Learning What Endonuclease 2 Wants from a Minibinder

The target is Endonuclease 2 from Mesangiospermae, shown here as a sequence that may be only one domain of it.

Target sequence: MANQKGLHVVMMIITVWLLYAAPNIHGWGKEGHEIICKIAQTRLDETAAKAVKELLPESAEGDLSSLCLWADRVKFRYHWSSPLHYINTPDACSYQYNRDCKDESGEKGRCVAGAIYNYTTQLLSYKTAASSQSQYNLTEALLFVSHFMGDIHQPLHVSYASDKGGNTIEVHWYTRKANLHHIWDSNIIETAEADLYNSALEGMVDALKKNITTEWADQVKRWETCTKKTACPDIYASEGIQAACDWAYKGVTEGDTLEDEYFYSRLPIVYQRLAQGGVRLAATLNRIFG

Starting minibinder sequence: SQKEENARLVAFLRRLEPLVDRMIARVESDLAAAQQRLAAEQVRWGGELTEETEEARYAVDKLEYVLKLFQEIKAQIQRDIAEAQA

Co-folded model of the target and the binder:
Amino acid sequence: MANQKGLHVVMMIITVWLLYAAPNIHGWGKEGHEIICKIAQTRLDETAAKAVKELLPESAEGDLSSLCLWADRVKFRYHWSSPLHYINTPDACSYQYNRDCKDESGEKGRCVAGAIYNYTTQLLSYKTAASSQSQYNLTEALLFVSHFMGDIHQPLHVSYASDKGGNTIEVHWYTRKANLHHIWDSNIIETAEADLYNSALEGMVDALKKNITTEWADQVKRWETCTKKTACPDIYASEGIQAACDWAYKGVTEGDTLEDEYFYSRLPIVYQRLAQGGVRLAATLNRIFG
Amino acid sequence: SQKEENARLVAFLRRLEPLVDRMIARVESDLAAAQQRLAAEQVRWGGELTEETEEARYAVDKLEYVLKLFQEIKAQIQRDIAEAQA
């Protein structure tokens, strides 16, 4: 009793101190979410583009990408939203909604797939509302969907609970200490931007948009296919865990240095998932608003 | 003995109190700076929702939550001391 109370207090102090000192742990970093939202906005039809502009605050000046990080900014205001950014799977290369989409307390539907279902359903009411000027509800739903569509396309956001989506896998990215999760969130994109696009993110966005209309043109129709009026997040999540197994985790051992071979072999996967996220976000918004 | 265990617990918890107090003071200082930054961004943007105002608001929200948690830990320490001395 007495020794357990002392240990409990120390553990509480350490836990809160770690929260105070911790960096943000999210899906794609700033660049990934901006890329996805920039791709999506250029693919909106006229009806969806008008709805998005109406739902965005005037200060965004019609630019969806300016607020695609908002869902990360509200984690401490909307504490309940923290588990909605990812899916934890067992140590298996498969995803099942009923098994895997839950929070730490086991409440079903509290994962990124469930969040996409919820907020796309909320957005359906845009067309039936007597007044569509609900900044506190439909604006937030738009910003959540825009962010979470990005998150579900990051392979390590649909990955093993046992390593916290690769966060506990300590490696080096070239000469820098990193964890595997952060490499997929940020480091691959940052290295590509610096080394291949002369530190200009717009160059990467333009290259992906070009591939969507050329190299990937036939695949884009398959990516957009969804039997629901809203979105098909279970398909996106199943692709994610498969990519996590086939590419993110494959060949990685604790303490490894991941450099040119890993970077160049996984970069095409990062490109594809960014493009898919943008294409599917636009298709989702076009179906909902159109 | 139970009396000896309680005395050791009280002594240990009393050593933790000043550490928690220092953490609270540090968080309070950071929170005051974050609140000042948020107010400045709100003026700059006329109360509009922007990336800049939301980033500043995130800092305030995080520090408020952390402060609340440290204050709860201090209250728990005080309750445990009182219980062990009863």
């Amino acid at each position: 009793m007495a020794n357990q109370k002392g240990l409990h207090v120390v553990m509480m102090i350490i836990t809160v101190w770690l929260l105070y000192a911790a960096p943000n742990i999210h899906g794609w970093g700033k660049e990934g979410h901006e890329i996805i939202c920039k791709i999506a906005q250029t693919r909106l039809d006229e009806t969806a583009a008008k709805a998005v502009k109406e739902l965005l605050p005037e200060s965004a000046e019609g630019d969806l990408s300016s607020l695609c990080l908002w869902a990360d900014r509200v984690k401490f205001r909307y504490h309940w939203s923290s588990p909605l950014h990812y899916i934890n799977t067992p140590d298996a290369c498969s995803y099942q909604y009923n098994r895997d989409c839950k929070d730490e307390s086991g409440e079903k539907g509290r994962c990124v797939a469930g969040a996409i279902y919820n907020y796309t359903t909320q957005l359906l009411s845009y067309k039936t509302a007597a007044s569509s000027q609900s900044q506190y509800n439909l604006t937030e739903a738009l910003l959540f969907v825009s962010h979470f569509m990005g998150d579900i396309h990051q392979p390590l956001h649909v990955s093993y609970a046992s390593d916290k989506g690769g966060n506990t896998i300590e490696v080096h990215w070239y000469t820098r200490k990193a964890n595997l999760h952060h490499i997929w969130d940020s480091n691959i994109i940052e290295t590509a931007e610096a080394d291949l696009y002369n530190s200009a993110l717009e160059g990467m966005v333009d290259a992906l948009k070009k591939n969507i209309t050329t190299e990937w043109a036939d695949q884009v129709k398959r990516w957009e296919t969804c039997t629901k009026k809203t979105a098909c997040p279970d398909i996106y999540a199943s692709e994610g865990i498969q990519a996590a197994c086939d590419w993110a985790y494959k060949g990685v051992t604790e303490g490894d240095t991941l450099e040119d071979e890993y970077f160049y072999s996984r970069l095409p996967i990062v490109y594809q998932r960014l493009a898919q996220g943008g294409v599917r976000l636009a298709a989702t918004l076009n179906r909902i608003f159109g | 003995s139970q009396k000896e265990e309680n005395a050791r617990l009280v002594a240990f918890l009393r050593r933790l109190e000043p550490l928690v107090d220092r953490m609270i003071a540090r968080v309070e200082s950071d929170l005051a700076a974050a609140q000042q930054r948020l107010a400045a961004e709100q003026v700059r943007w006329g109360g509009e929702l922007t990336e800049e105002t939301e980033e500043a608001r995130y800092a305030v929200d995080k520090l408020e939550y952390v402060l609340k948690l440290f204050q709860e830990i201090k209250a728990q320490i005080q309750r445990d001391i009182a219980e062990a001395q009863a």

Nobody has made or tested any binder described here; the structures, the contacts and the effects on binding are all computed predictions.

The starting design is the first parent sequence. Take V66Y, in the binder's second helix, where Val66 touches the target's Leu19 and Tyr20. May I ask you to tell me whether this variant binds the target less or more avidly than the parent sequence?

Prediction: Less avidly. Tyr66 keeps both contacts and adds the target's Phe76, but nearby the binder's Lys62 loses its hydrogen bond to the backbone of Ala22, and Tyr65 lets go of Leu19. The larger ring probably disturbs its neighbors. The parent sequence stays.

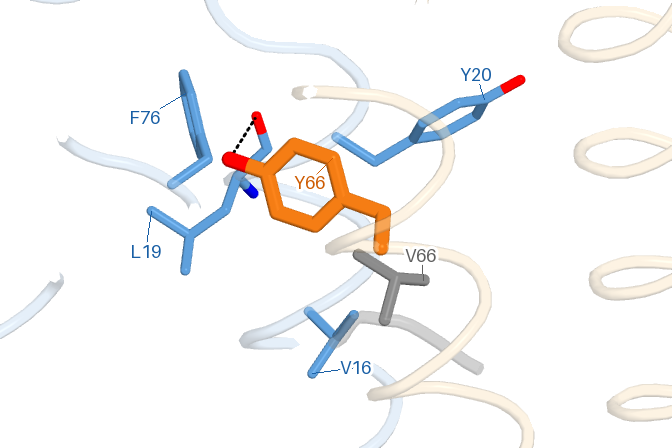
Close-up of V66Y with the target's Val16, Leu19, Tyr20 and Phe76; the old side chain is gray, the new one orange and the target's residues blue. Only one of the repeated predictions is pictured each time, with dashes for its possible hydrogen bonds; the text goes by what most predictions agree on, which may be fewer bonds.

Next comes D30G, in the first helix. Asp30 makes a hydrogen bond to the target's Tyr20, and glycine has no side chain with which to replace it. Weaker or stronger: the binder with D30G?

Prediction: Neither. Gly30 has no steady contact with the target, and the binder's Tyr65 also loses its contact with His79, yet predicted binding barely moves. The hydrogen bond from Asp30 probably contributes little. The parent sequence is unchanged.

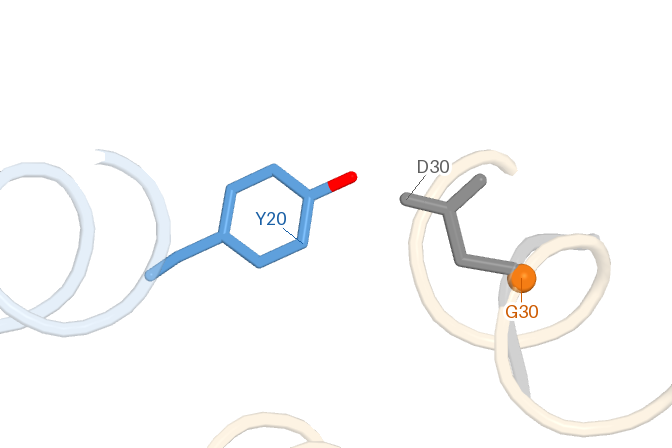
Close-up of D30G beside the target's Tyr20.

Leu49 lies in the loop between the binder's helices. Its side chain rests on the target's Pro57 and Leu67, while its backbone hydrogen-bonds to Ser59. Relative to the parent sequence, is the L49R variant a tighter or a looser binder?

Prediction: Looser. Arg49 turns to the target's Lys30 and sits near Arg73, so a likely cost is positive charge facing positive charge. The binder's Glu51 trades its salt bridge with Arg73 for a hydrogen bond to the backbone of Lys30, close to the like-charged Glu31. This mutation is dropped.

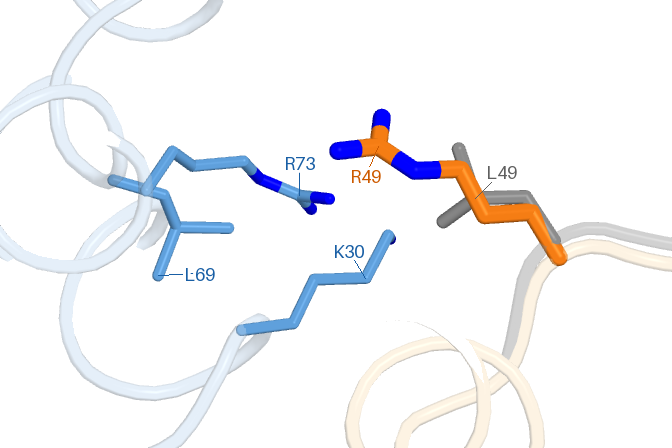
Close-up of L49R with the target's Lys30, Leu69 and Arg73, the old binder laid onto the new pose.

The same leucine can be changed more gently. L49M swaps one nonpolar side chain for another, at the position that touches Pro57 and Leu67 and hydrogen-bonds to Ser59 through its backbone. How does L49M look for binding?

Prediction: Poor; binding is expected to deteriorate. Met49 keeps Leu67 but loses Pro57 and the backbone hydrogen bond. Elsewhere, the binder's Met23 gains Trp17 while Glu54 loses its packing on Trp70. Since methionine is also nonpolar, the lost contacts are the likelier cost. Leu49 remains in the parent sequence.

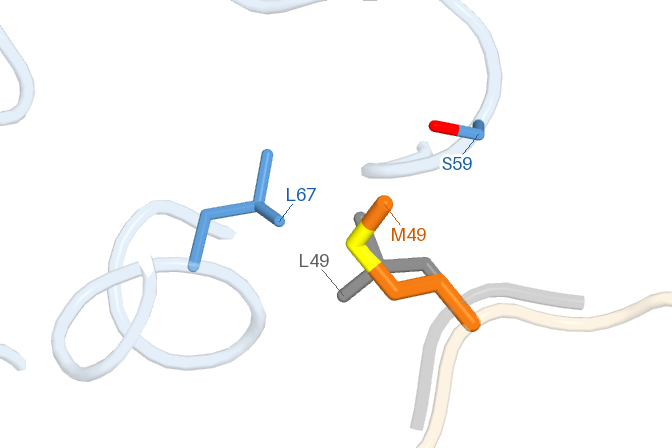
Close-up of L49M with the target's Ser59 and Leu67, the old binder laid onto the new pose.

Now two mutations arrive together in the second helix, Y58H and K62R. Tyr58 hydrogen-bonds to the target's Asn24 and also touches Arg73 and Phe76. Lys62 hydrogen-bonds to the backbone of Ala22 and lies against Phe76. Should I expect Y58H plus K62R to boost binding?

Prediction: Yes, a boost is likely. His58 hydrogen-bonds to the backbone of Arg73 and keeps Arg73 and Phe76 in reach. Arg62 hydrogen-bonds to the backbone of Leu19 and Tyr20 and touches Pro23 and Phe76. The larger, still positive arginine may help by reaching more partners, but the pair was not separated. Both mutations enter the parent sequence.

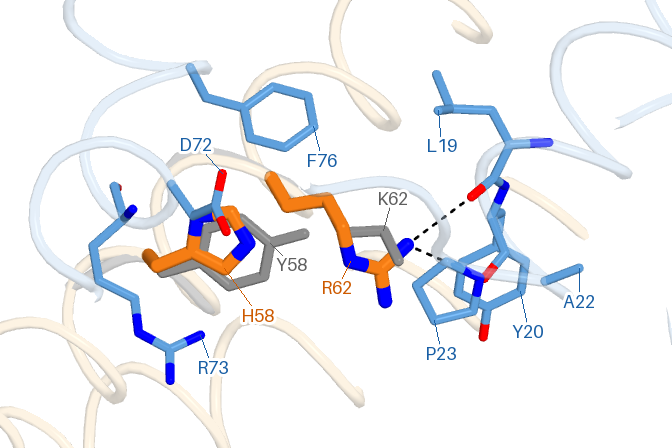
Close-up of Y58H and K62R with the target's Leu19, Tyr20, Ala22, Pro23, Asp72, Arg73 and Phe76.

F12I and E83K sit far apart in sequence, on the first and second helices. Phe12 packs against the target's Gly6 and Val10; Glu83 forms a salt bridge with Lys5. In terms of binding, is this double variant an improvement or a regression over the parent sequence?

Prediction: Neither; it performs on par. Ile12 only grazes Ala2, Asn3 and Gly6, and Lys83 has no steady contact, as expected for a positive charge near Lys5. The binder's Leu16 picks up Val9 and Val10, which may compensate. The parent sequence keeps Phe12 and Glu83.

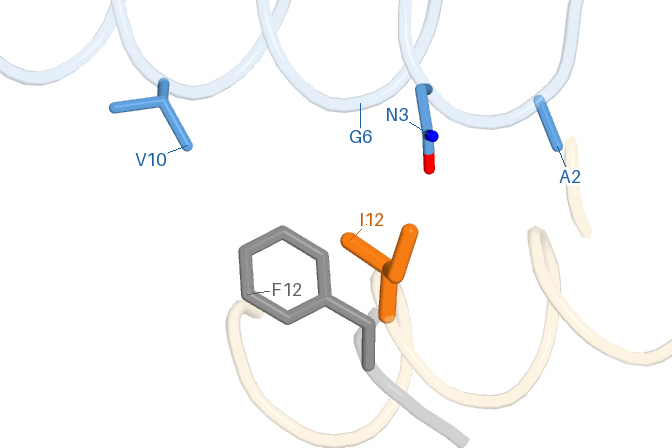
Close-up of F12I with the target's Ala2, Asn3, Gly6 and Val10.

E48K reverses a charge in the loop, where Glu48 touches the target's Ser59. May I ask whether this variant binds less or more avidly than the parent sequence?

Prediction: Equally avidly. Lys48 still touches Ser59, although the binder's His58 loses its hydrogen bond to the backbone of Arg73. At this stage the sign of the charge at position 48 seems to matter little. The mutation is not carried forward.

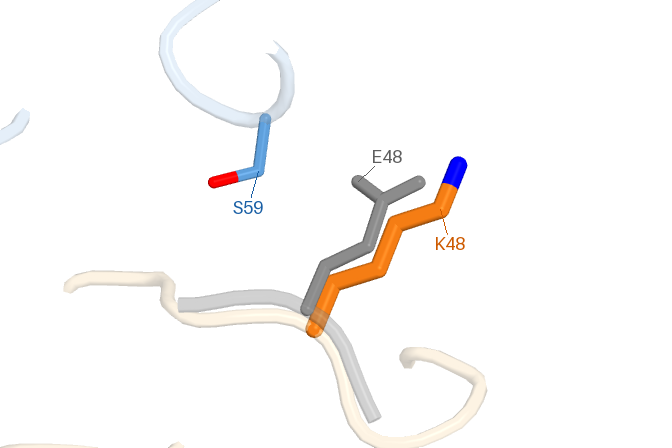
Close-up of E48K beside the target's Ser59.

In the second helix, E55Q removes a charge from a residue resting on the target's Arg73, and L63A shortens one resting on Tyr20. Weaker or stronger: the binder with E55Q and L63A?

Prediction: Weaker. Gln55 still touches Arg73, while Ala63 merely grazes Tyr20. The binder's Arg26 also leaves Tyr20, and Glu54 loses its hydrogen bond to Trp70. Less nonpolar surface at position 63 is a plausible cause, but the loss of charge at 55 could share the blame. The parent sequence stands.

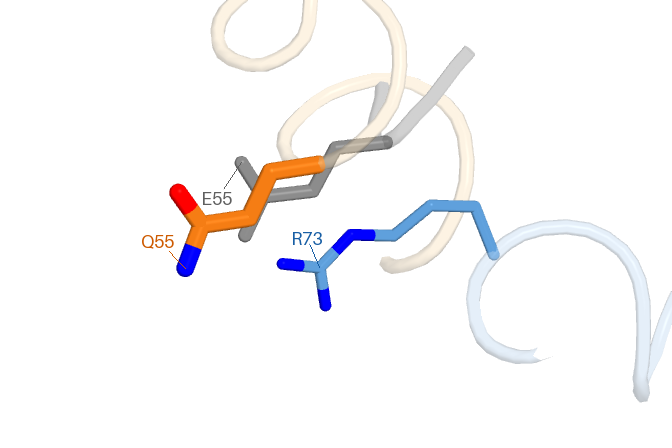
Close-up of E55Q beside the target's Arg73.

Three mutations come next: R26M in the first helix, with R57M and H58Q in the second. Arg26 touches the target's Tyr20. Arg57 lies against Arg77 despite their like charges. His58 hydrogen-bonds to the backbone of Arg73 and touches Arg73 and Phe76. Relative to the parent sequence, is this variant a tighter or a looser binder?

Prediction: Looser, and by a large margin. Met26 moves to Trp17, Met57 has no steady contact, and Gln58 only grazes His26, Asp72 and Phe76. Losing the aromatic ring at 58 may hurt, but the three effects cannot be separated. All three mutations are discarded.

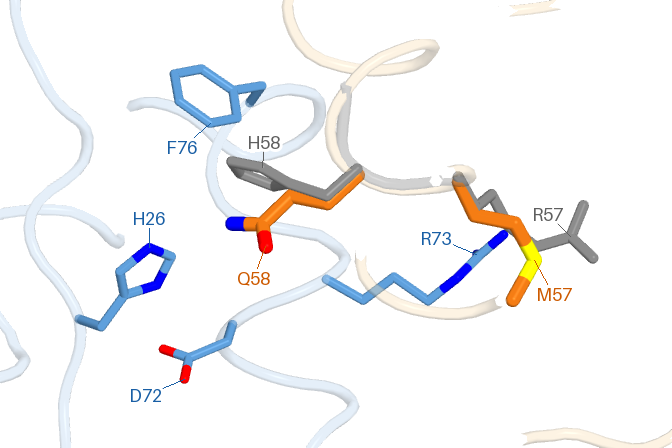
Close-up of R57M and H58Q with the target's His26, Asp72, Arg73 and Phe76, the old binder laid onto the new pose.

Another trio is L16V and V27R in the first helix and E55D in the second. Leu16 touches the target's Ile13, Val27 touches Tyr20 and Glu55 touches Arg73. How does the combination look for binding?

Prediction: Very poor; binding is expected to deteriorate sharply. Val16 only grazes Val9 and Ile13, while Arg27 still lies on Tyr20. Asp55 even gains a salt bridge with Arg73. The binder's Arg26 and Asp30 both lose Tyr20. The shorter side chain at 16 may be part of the problem, but no single culprit can be named. The parent sequence is kept.

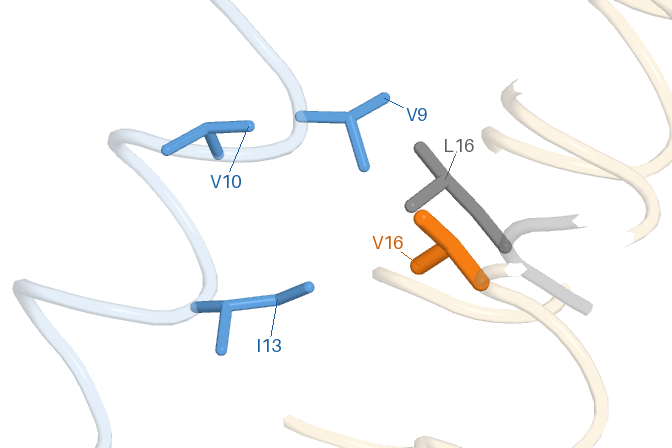
Close-up of L16V with the target's Val9, Val10 and Ile13.

E54M replaces a charged residue of the second helix with a nonpolar one. Glu54 hydrogen-bonds to the target's Trp70, packs against Trp70 and Arg73, and forms a salt bridge with Arg77. Should I expect E54M to boost binding?

Prediction: Yes, a boost is likely. Met54 gives up the salt bridge but lies against Leu69, Trp70 and Arg73. Its nonpolar side chain probably suits Leu69 and Trp70 better. In the loop, the binder's Glu48 now hydrogen-bonds to both the backbone and the side chain of Ser59. E54M joins the parent sequence.

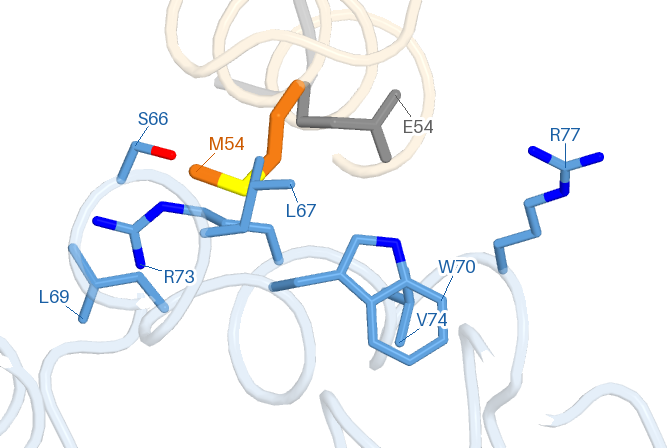
Close-up of E54M with the target's Ser66, Leu67, Leu69, Trp70, Arg73, Val74 and Arg77.

L13E puts a charge in the first helix where Leu13 touches the target's Val9, while E83L removes the one that pairs with Lys5. In terms of binding, is this double variant an improvement or a regression over the parent sequence?

Prediction: Neither; the two should perform alike. Glu13 grazes Lys5, Gly6 and Val9, and Leu83 grazes Lys5. One possibility is that a negative charge near Lys5 at 13 partly replaces the one lost at 83. Neither mutation is kept.

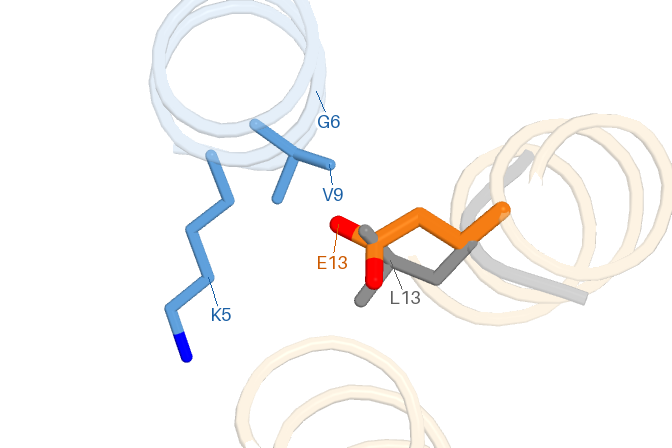
Close-up of L13E with the target's Lys5, Gly6 and Val9.

Ile73, in the second helix, nestles against the target's Met12, Ile13 and Val16. I73Y brings in a larger aromatic ring. May I ask whether this variant binds less or more avidly than the parent sequence?

Prediction: Far less avidly. Tyr73 holds on to Met12 and Val16 but loses Ile13. The bulkier, more polar side chain is probably a poor match for this nonpolar patch. Ile73 stays in the parent sequence.

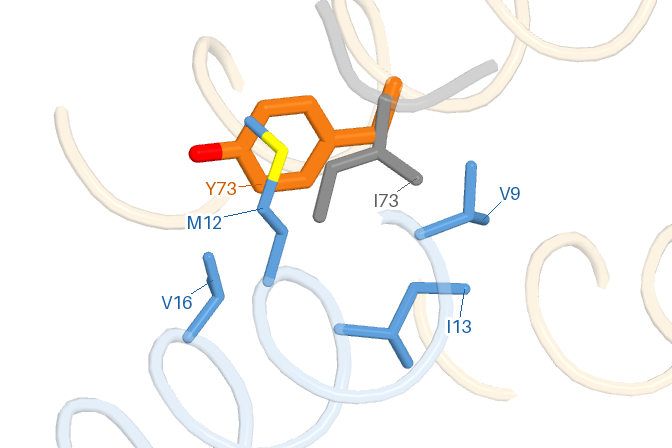
Close-up of I73Y with the target's Val9, Met12, Ile13 and Val16.

L49Y returns to the loop, this time with E51T at the start of the second helix. In the current parent sequence, Leu49 touches the target's Leu67 and Trp70, and Glu51 forms a salt bridge with Lys30 while sitting near the like-charged Glu34. Weaker or stronger: the binder with both mutations?

Prediction: Much weaker. The modelled binder shifts on the target, neither new residue keeps a steady contact, and Glu48 loses its hydrogen bonds to Ser59. Losing the charge pair with Lys30 may contribute, though the two mutations cannot be judged apart. The parent sequence survives intact.

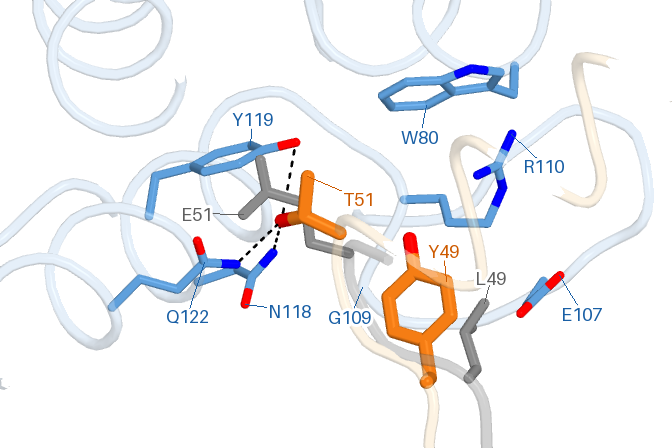
Close-up of L49Y and E51T with the target's Trp80, Glu107, Gly109, Arg110, Asn118, Tyr119 and Gln122, the old binder laid onto the new pose.

Three mutations now combine: T50S in the loop, with V66I and D80Y in the second helix. Thr50 grazes the target's Ser59 and Leu67, Val66 packs against Leu19 and Tyr20, and Asp80 forms a salt bridge with Lys5. Relative to the parent sequence, is this variant a tighter or a looser binder?

Prediction: Tighter. Ser50 and Ile66 keep the contacts of their predecessors. Tyr80 gives up the salt bridge, but packs on Lys5 and Val9 and hydrogen-bonds to His8. Its aromatic ring may help by covering more surface, though the credit belongs to the trio. All three mutations enter the parent sequence.

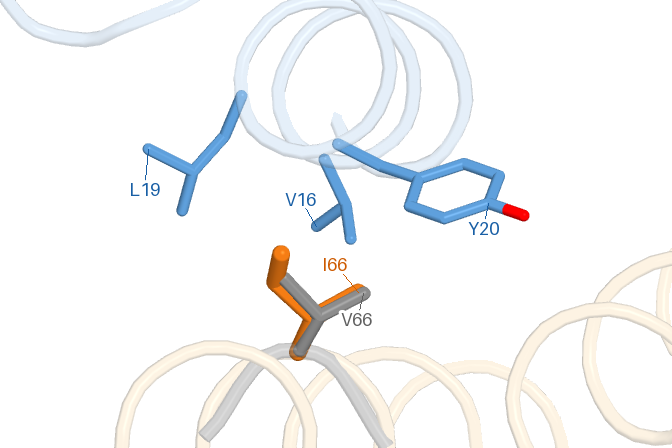
Close-up of V66I with the target's Val16, Leu19 and Tyr20.

Finally, V27A trims a first-helix residue that touches the target's Tyr20, and E48D shortens a loop residue. In the current parent sequence, Glu48 touches Pro57 and Glu58 and hydrogen-bonds to the backbone of Glu58 and Ser59. How does V27A plus E48D look for binding?

Prediction: Very poor; a steep decline is expected. Ala27 hydrogen-bonds to Tyr20 through its backbone, but Asp48 has no steady contact. The binder's Trp45 and Leu49 lose Ser59 as well. Aspartate keeps the charge but is shorter, which may explain the lost reach, though V27A could also contribute. The parent sequence is unchanged.

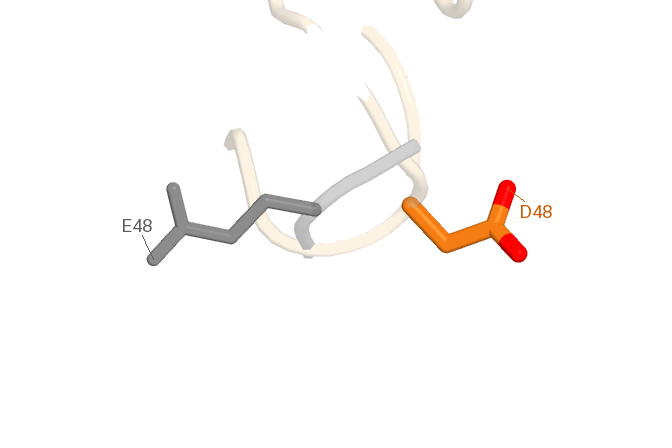
Close-up of E48D, the old binder laid onto the new pose, with no target residue near enough to be drawn.

The last parent sequence is therefore the overall best, predicted to bind far better than the starting design. It carries T50S, E54M, Y58H, K62R, V66I and D80Y.

Final minibinder sequence: SQKEENARLVAFLRRLEPLVDRMIARVESDLAAAQQRLAAEQVRWGGELSEETMEARHAVDRLEYILKLFQEIKAQIQRYIAEAQA

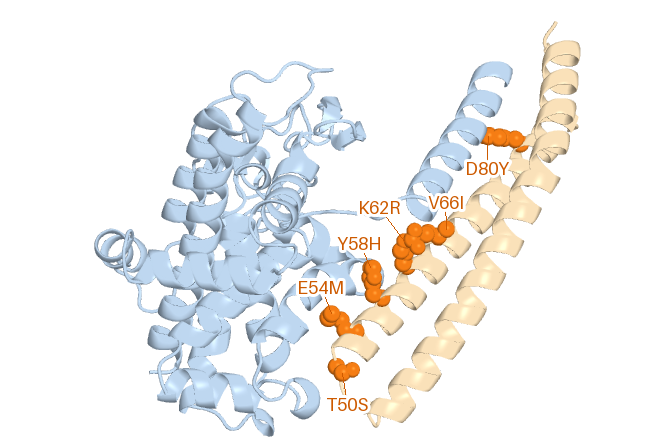
The whole final complex, with the target pale blue, the binder pale orange and the side chains that differ from the start shown as orange spheres.

What does this target want from a binder? The predictions favor nonpolar side chains along its Met12, Ile13 and Val16, with isoleucine at binder position 73 and no tyrosine there. At 66, a compact aliphatic residue looks safer than tyrosine. Leucine is the best choice tried at 49, where arginine and methionine each do worse alone. Methionine at 54 is the clearest single gain, set against Leu69 and Trp70.

Other lessons are shared ones. Histidine at 58 with arginine at 62 is favored as a pair, and tyrosine at 80 as part of a trio. Keeping Leu16, Val27, Glu55 and Leu63 is prudent, since changes there appear only in losing combinations. Glutamate at 48 is worth keeping in the final design, even though lysine was tolerated earlier. Asp30 looks dispensable, and positions 12, 13 and 83 tolerated the paired changes tried. Above all, avoid placing positive charge near Lys30 and Arg73 from position 49, or bulk where the helix meets the nonpolar patch.